Substitutions in an antibody Fv against a Streptomyces DUF4232 protein

Target, a DUF4232 domain-containing protein: MLVTAVHRFAGQQGDHLLVTASNEGTKPCWVTSYPAVKLGEDVDGDALPHSKKDNPGGDKHITLRPGGKAYSAVNLFDYGSKNHTAYSFAIALRGADGHNGPFHSVDTKGQKPQFSWNEADVLNWSAKRRYGF

Starting Fv: VH: EVQLQESGPSLVKPSQTLSLTCSVTGDSIEFVSASWIRKFPGNKLEYMGYIDYNDKTYYHPSLKSRISITRDTSKNQYYLQLNSVTTEDTATYYCASGDLDVWGAGTTVTVSS VL: DIVLTQSPATLSVTPGDSVSLSCRASQSVSNYLHWYQQKSHESPRLLIKYASTLESGIPSRFSGSGSGTDFTLSINSVETEDFGMYFCQQAKHRPSTFGGGTKLEIK

The site spans target strand residues H7–G11, Q13, H16, N75, F77 and D121, and loop residues including Q12, K53, D78, Y79 and R130–F133. Binder residues are marked VH or VL; unmarked ones are the target's. Numbering is sequential along each chain. All structures and binding changes are computed, with nothing measured in the lab. Each trial modifies the reference, the best design so far.

1. VH Y50 packs against Q12 and Q13, and VH G98 grazes G11. Is a colleague right that VH Y50M with VH G98R binds more poorly? Result: Yes, predicted binding is far weaker. No reliable pose emerges; losing the ring or crowding a glycine site could be responsible.

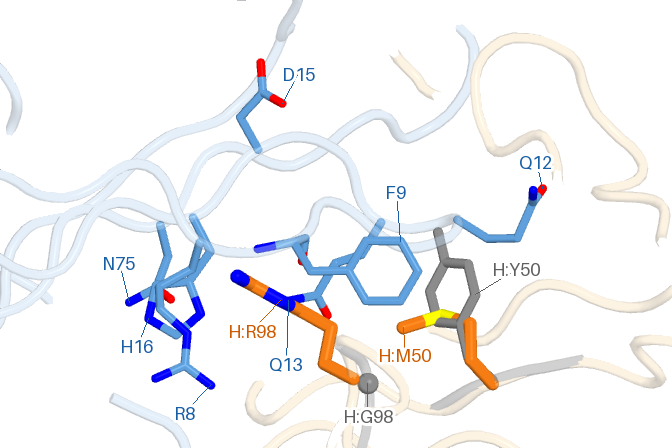
VH G98R and VH Y50M on the reference pose near Q12, Q13 and H16, with old side chains gray, new ones orange and target residues blue. Throughout, dashed lines are the polar contacts of just the one model drawn; only those that persist from model to model count as bonds in the text.

2. VL S52 makes no stable contact, and VL S96 touches Q12. Do VL S52N and VL S96T weaken or strengthen binding? Result: Neither; predicted binding is steady, and the reference stays. The asparagine makes no lasting contact either, and threonine, another small hydroxyl residue, still meets Q12.

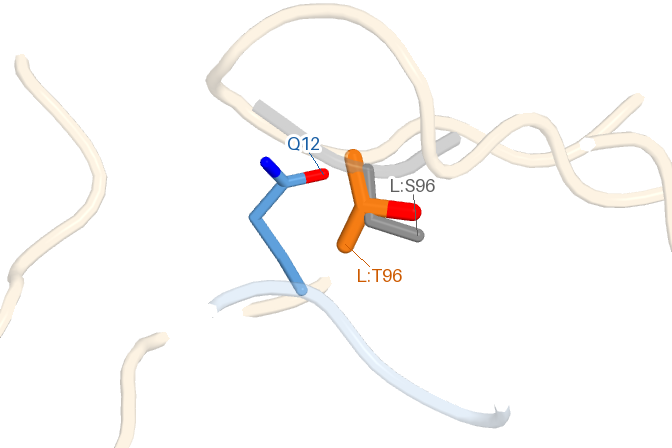
VL S96T beside Q12.

3. VH Y50, VL S96 and, faintly, VL P95 all touch Q12. Should VH Y50F, VL P95S and VL S96N keep, gain or lose binding? Result: They are expected to lose binding. The pose is uncertain, though removing a hydroxyl and a loop-stiffening proline may unsettle the surface around Q12.

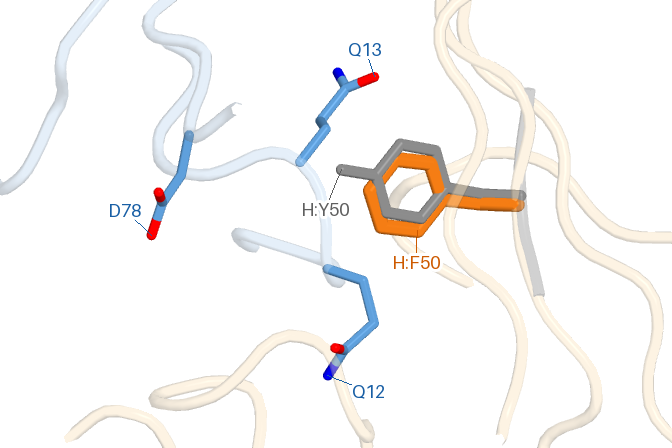
VH Y50F on the reference pose near Q12, Q13 and D78.

4. VH D52 and VH K56 contact Y79, while VH Y53 lies against F77 and hydrogen-bonds to N75 and D121. Do VH D52E, VH Y53F and VH K56N compromise binding? Result: Yes, severely in the prediction, with no dependable pose. Phenylalanine lacks tyrosine's hydrogen-bonding hydroxyl, one plausible cause.

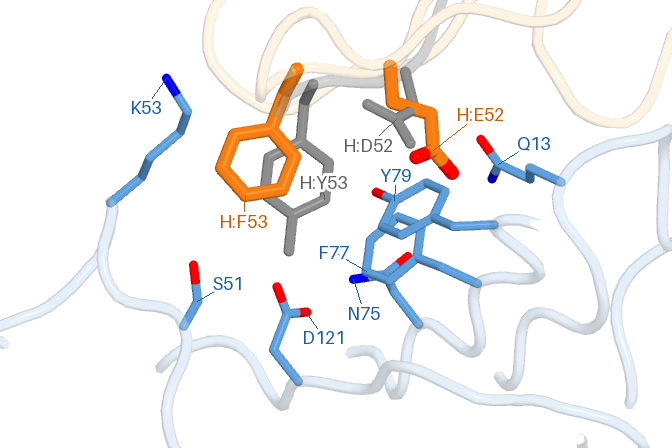
VH Y53F and VH D52E on the reference pose near N75, Y79 and D121.

5. VH V32 packs against Y131 and G132. VH D99 forms a salt bridge with R8, hydrogen-bonds to H16 and touches F9. Do VH V32A and VH D99W improve binding? Result: Yes, predicted binding is far stronger, and this becomes the reference. Alanine retains Y131, while tryptophan lies against R8, F9, H16, G132 and F133. Burying a broad ring probably outweighs the salt bridge, though alanine may contribute by making room.

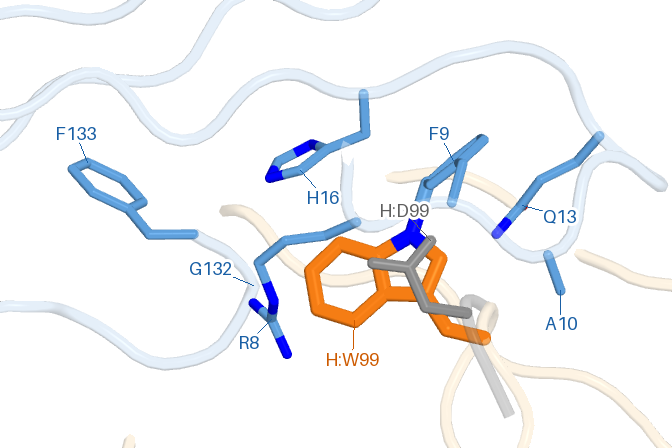
VH D99W among R8, F9, H16 and F133.

6. VH F31 rests against K53, D54, L123 and R130; the VH G98 backbone hydrogen-bonds to Q13; VL A91 touches G11. Is a colleague right that VH F31V, VH G98S and VL A91I bind more poorly? Result: No, predicted binding is stronger, and all three enter the reference. Valine trades K53 for F133, serine only brushes A10 and Q13, and isoleucine stays on G11. A snugger hydrophobic fit may help, but the credit cannot be divided.

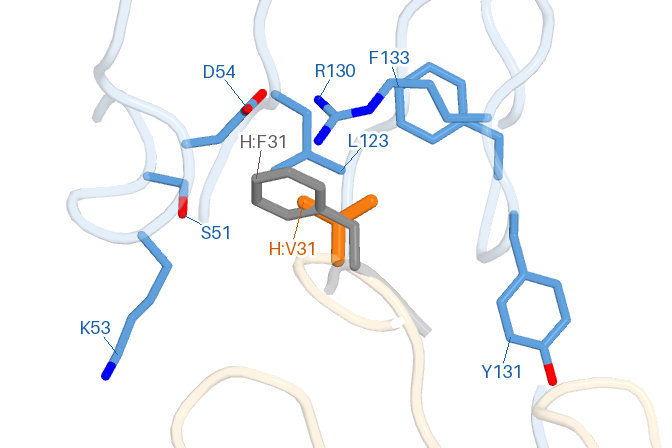
VH F31V near D54, L123, R130 and F133.

7. VL Y50 hydrogen-bonds to the F9 backbone, VL I91 touches G11, and VL S96 now grazes Q12. Do VL Y50L, VL I91W and VL S96Q weaken or strengthen binding? Result: They weaken predicted binding. Leucine and tryptophan pack against F9, and glutamine hydrogen-bonds to Q12. These gains apparently fail to repay the lost bonds to the F9 backbone and from VH Y50 to the Q12 backbone.

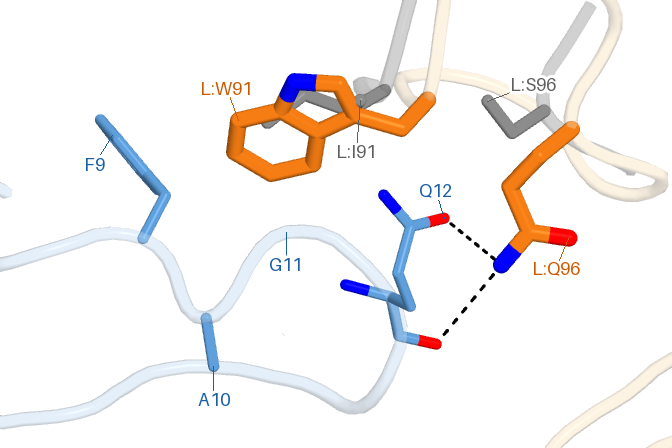
VL I91W and VL S96Q near F9, G11 and Q12.

8. VL N31 skims Q111, and VL R94 hydrogen-bonds to the backbones of Q12 and D78. Should VL N31D and VL R94A keep, gain or lose binding? Result: A loss is predicted. Aspartate gains a salt bridge with K112, but alanine reaches nothing consistently. Arginine's backbone bonds probably matter more than this peripheral charge pair.

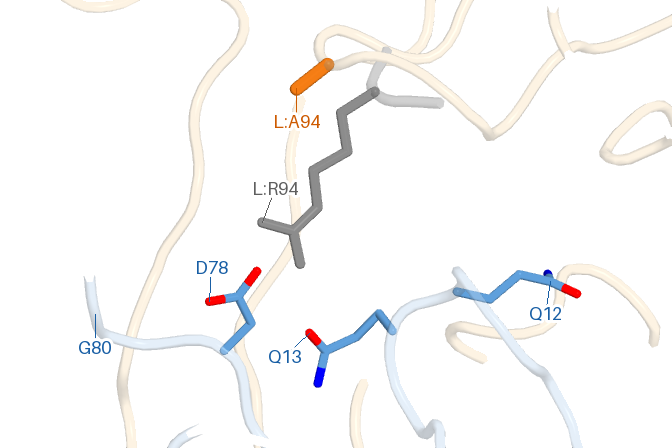
VL R94A near Q12 and D78.

9. VH V31 meets D54, L123, R130 and F133; VH Y53 bonds to N75 and D121; VH W99 covers R8, A10, H16 and F133. Do VH V31H, VH Y53S and VH W99Y compromise binding? Result: Yes, predicted binding falls sharply. Histidine gains a hydrogen bond to D54, but serine makes only a backbone bond to K53, and the new tyrosine packs only against F9. Shrinking both aromatic residues probably leaves their sites underfilled.

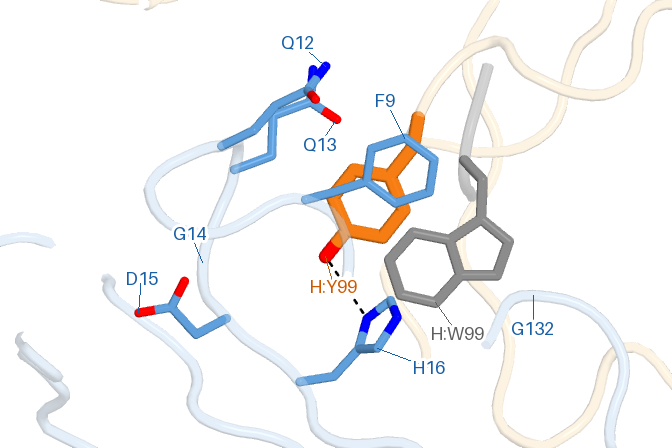
VH W99Y near F9, Q13 and H16.

10. VH Y50 packs against Q12 and Q13 and bonds to the Q12 backbone; VH S97 touches Y131; VL N31 skims Q111. Do VH Y50N, VH S97P and VL N31E improve binding? Result: No, predicted binding is far worse. Asparagine bonds to Q13 but loses Q12, proline retains Y131, and glutamate pairs with K112. VH W99 loses R8, A10 and H16, perhaps because proline reshapes its loop.

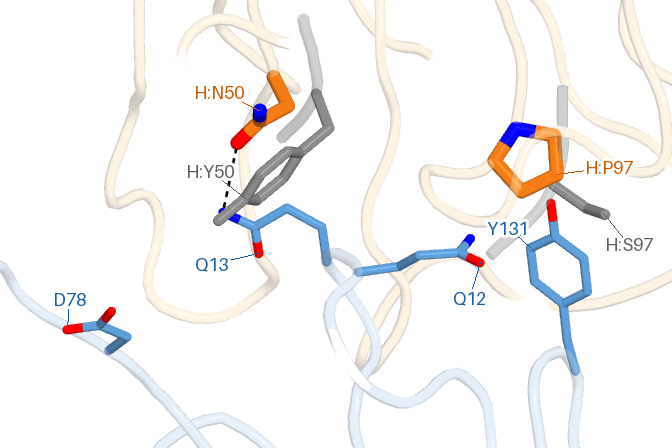
VH Y50N and VH S97P near Q12, Q13 and Y131.

11. VH S28 grazes Y131, VH D52 bonds to Y79, and VH Y53 bonds to N75 and D121. Is a colleague right that VH S28P, VH D52N and VH Y53R bind more poorly? Result: Yes, far more poorly in the prediction. The placement is unreliable, but arginine would bring a positive charge beside K53, which may be unfavorable.

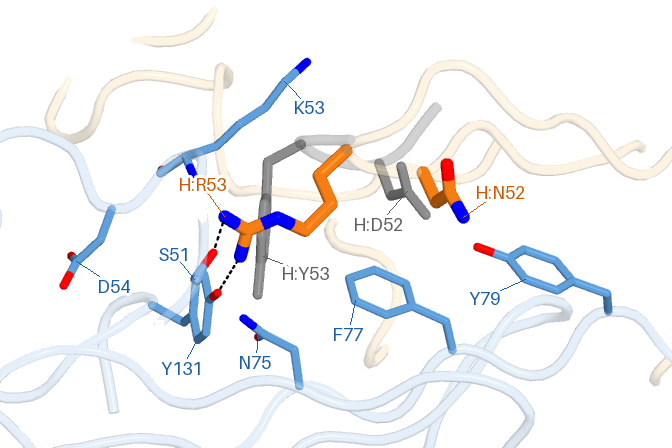
VH Y53R and VH D52N near K53, N75 and Y79.

12. VH V31 sits against L123 and F133, VH Y53 bonds to N75 and D121, and VH Y58 brushes Q12. Do VH V31L, VH Y53F and VH Y58L weaken or strengthen binding? Result: They greatly weaken predicted binding, leaving no trustworthy pose. As in trial 4, the missing VH Y53 hydroxyl is a suspect, although it is never removed alone.

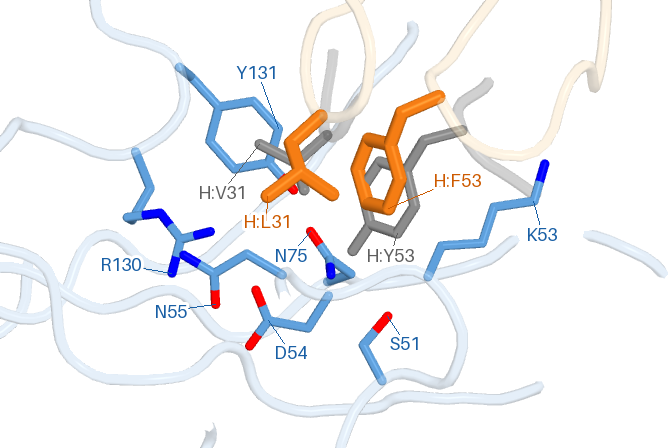
VH Y53F and VH V31L near K53, N75 and R130.

13. VH S98 brushes A10 and Q13, VH W99 covers R8, A10, H16 and F133, and VL E55 has no stable contact. Should VH S98G, VH W99D and VL E55Q keep, gain or lose binding? Result: A large loss is expected, with no settled pose. Both VH substitutions restore starting residues, so they probably undo earlier gains.

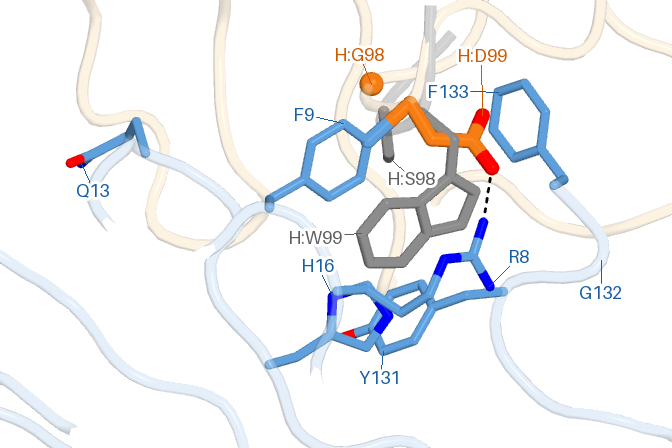
VH W99D and VH S98G near R8, H16 and F133.

14. VH S98 skims A10, VH W99 spans R8 to F133, and VL R94 bonds to the Q12 and D78 backbones. Do VH S98G, VH W99Q and VL R94F compromise binding? Result: Yes, heavily in the prediction. Glutamine packs only against F9, and the other two make no lasting contact. Neither tryptophan's breadth nor arginine's hydrogen bonding is replaced, which likely explains the drop.

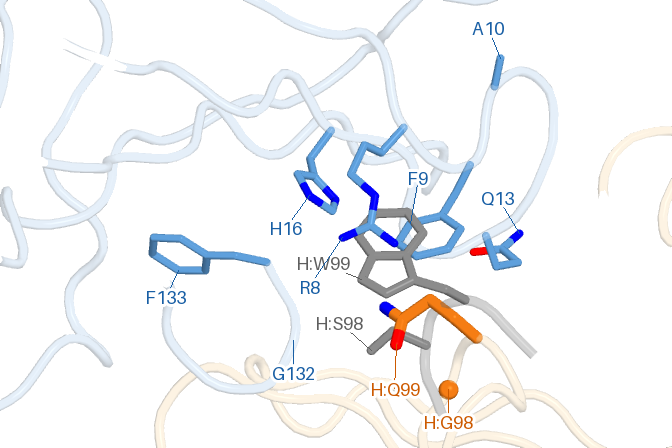
VH W99Q and VH S98G near R8, F9 and H16.

15. VH Y50 bonds to the Q12 backbone, and VH W99 rests against R8, A10, H16 and F133. Do VH Y50F and VH W99V improve binding? Result: No, predicted binding is much worse, and the pose is unresolved. The hydroxyl and the broad ring both disappear; hydrophobicity alone seems insufficient at one or both positions.

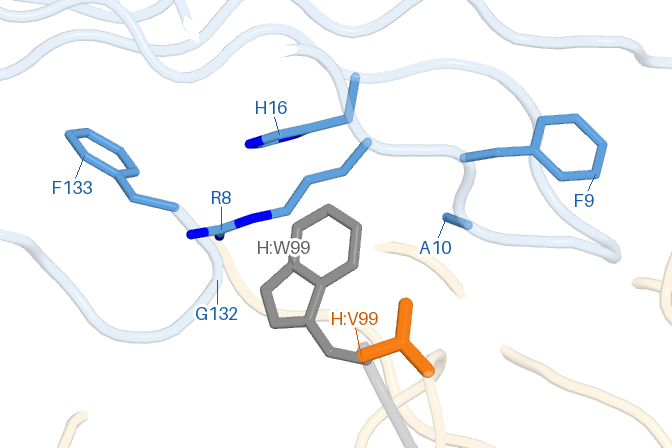
VH W99V on the reference pose near R8, H16 and F133.

16. VH S33 hydrogen-bonds to Q13, VH Y50 packs against Q12 and Q13, and VH K56 lies against Y79. Is a colleague right that VH S33Q, VH Y50A and VH K56F bind more poorly? Result: Yes, predicted binding is far poorer. With no credible pose, one can only suggest that alanine leaves a gap and glutamine crowds Q13.

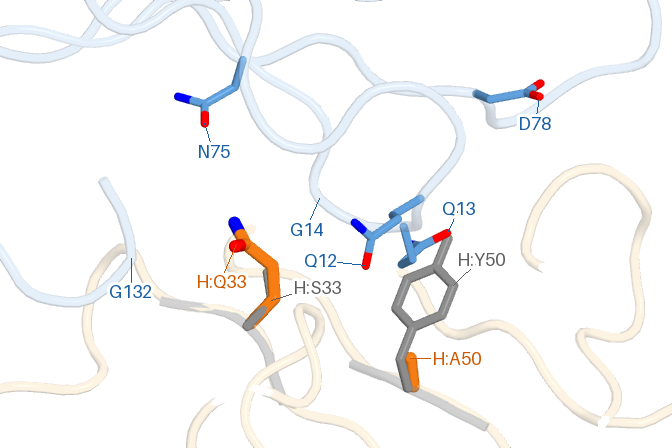
VH S33Q and VH Y50A near Q12 and Q13.

17. VL Y32 packs against F9, VL Y50 bonds to its backbone, and VL R94 bonds to the Q12 and D78 backbones. Do VL Y32W, VL Y50F and VL R94Y weaken or strengthen binding? Result: They weaken predicted binding greatly. Tryptophan shifts to R8, phenylalanine to H7 and R8, and the new tyrosine merely grazes Q13. Ring packing apparently cannot replace the backbone bonds.

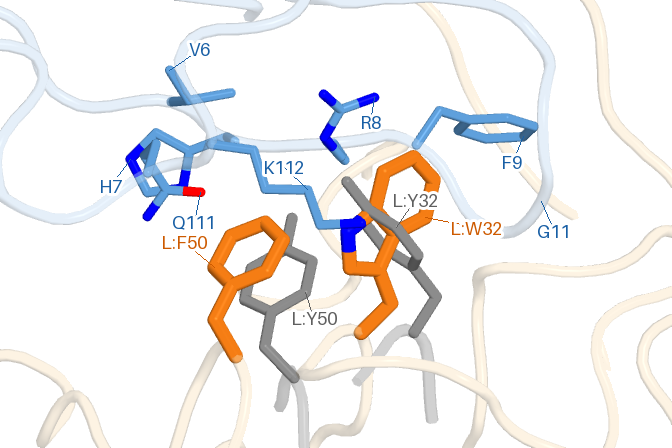
VL Y50F and VL Y32W near H7, R8 and F9.

The best design comes from trial 6. It carries VH F31V, VH V32A, VH G98S, VH D99W and VL A91I, has a confidently modelled interface, and is predicted to bind far better than the start.

Final Fv: VH: EVQLQESGPSLVKPSQTLSLTCSVTGDSIEVASASWIRKFPGNKLEYMGYIDYNDKTYYHPSLKSRISITRDTSKNQYYLQLNSVTTEDTATYYCASSWLDVWGAGTTVTVSS VL: DIVLTQSPATLSVTPGDSVSLSCRASQSVSNYLHWYQQKSHESPRLLIKYASTLESGIPSRFSGSGSGTDFTLSINSVETEDFGMYFCQQIKHRPSTFGGGTKLEIK

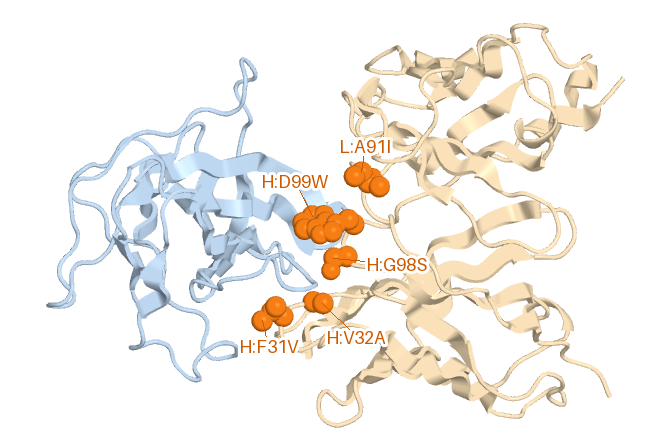
The final complex, with the target pale blue, the binder pale orange and side chains differing from the start as orange spheres.

Because substitutions always come in groups, preferences at single positions are inferences. The predictions favor tryptophan at VH 99, spanning R8, A10, H16 and F133, with compact valine and alanine at VH 31 and VH 32 beside the R130–F133 loop. They favor tyrosine, which both packs and hydrogen-bonds, at VH 53 for N75 and D121, at VH 50 for Q12 and Q13, and at VL 50 for F9. They also favor arginine at VL 94, reaching the Q12 and D78 backbones, and aspartate at VH 52, bonding to Y79. Serine or threonine appears acceptable at VL 96.

The changes to avoid, on these predictions, are shrinking VH W99, stripping those tyrosine hydroxyls, and giving up backbone hydrogen bonds for extra bulk or a salt bridge with K112.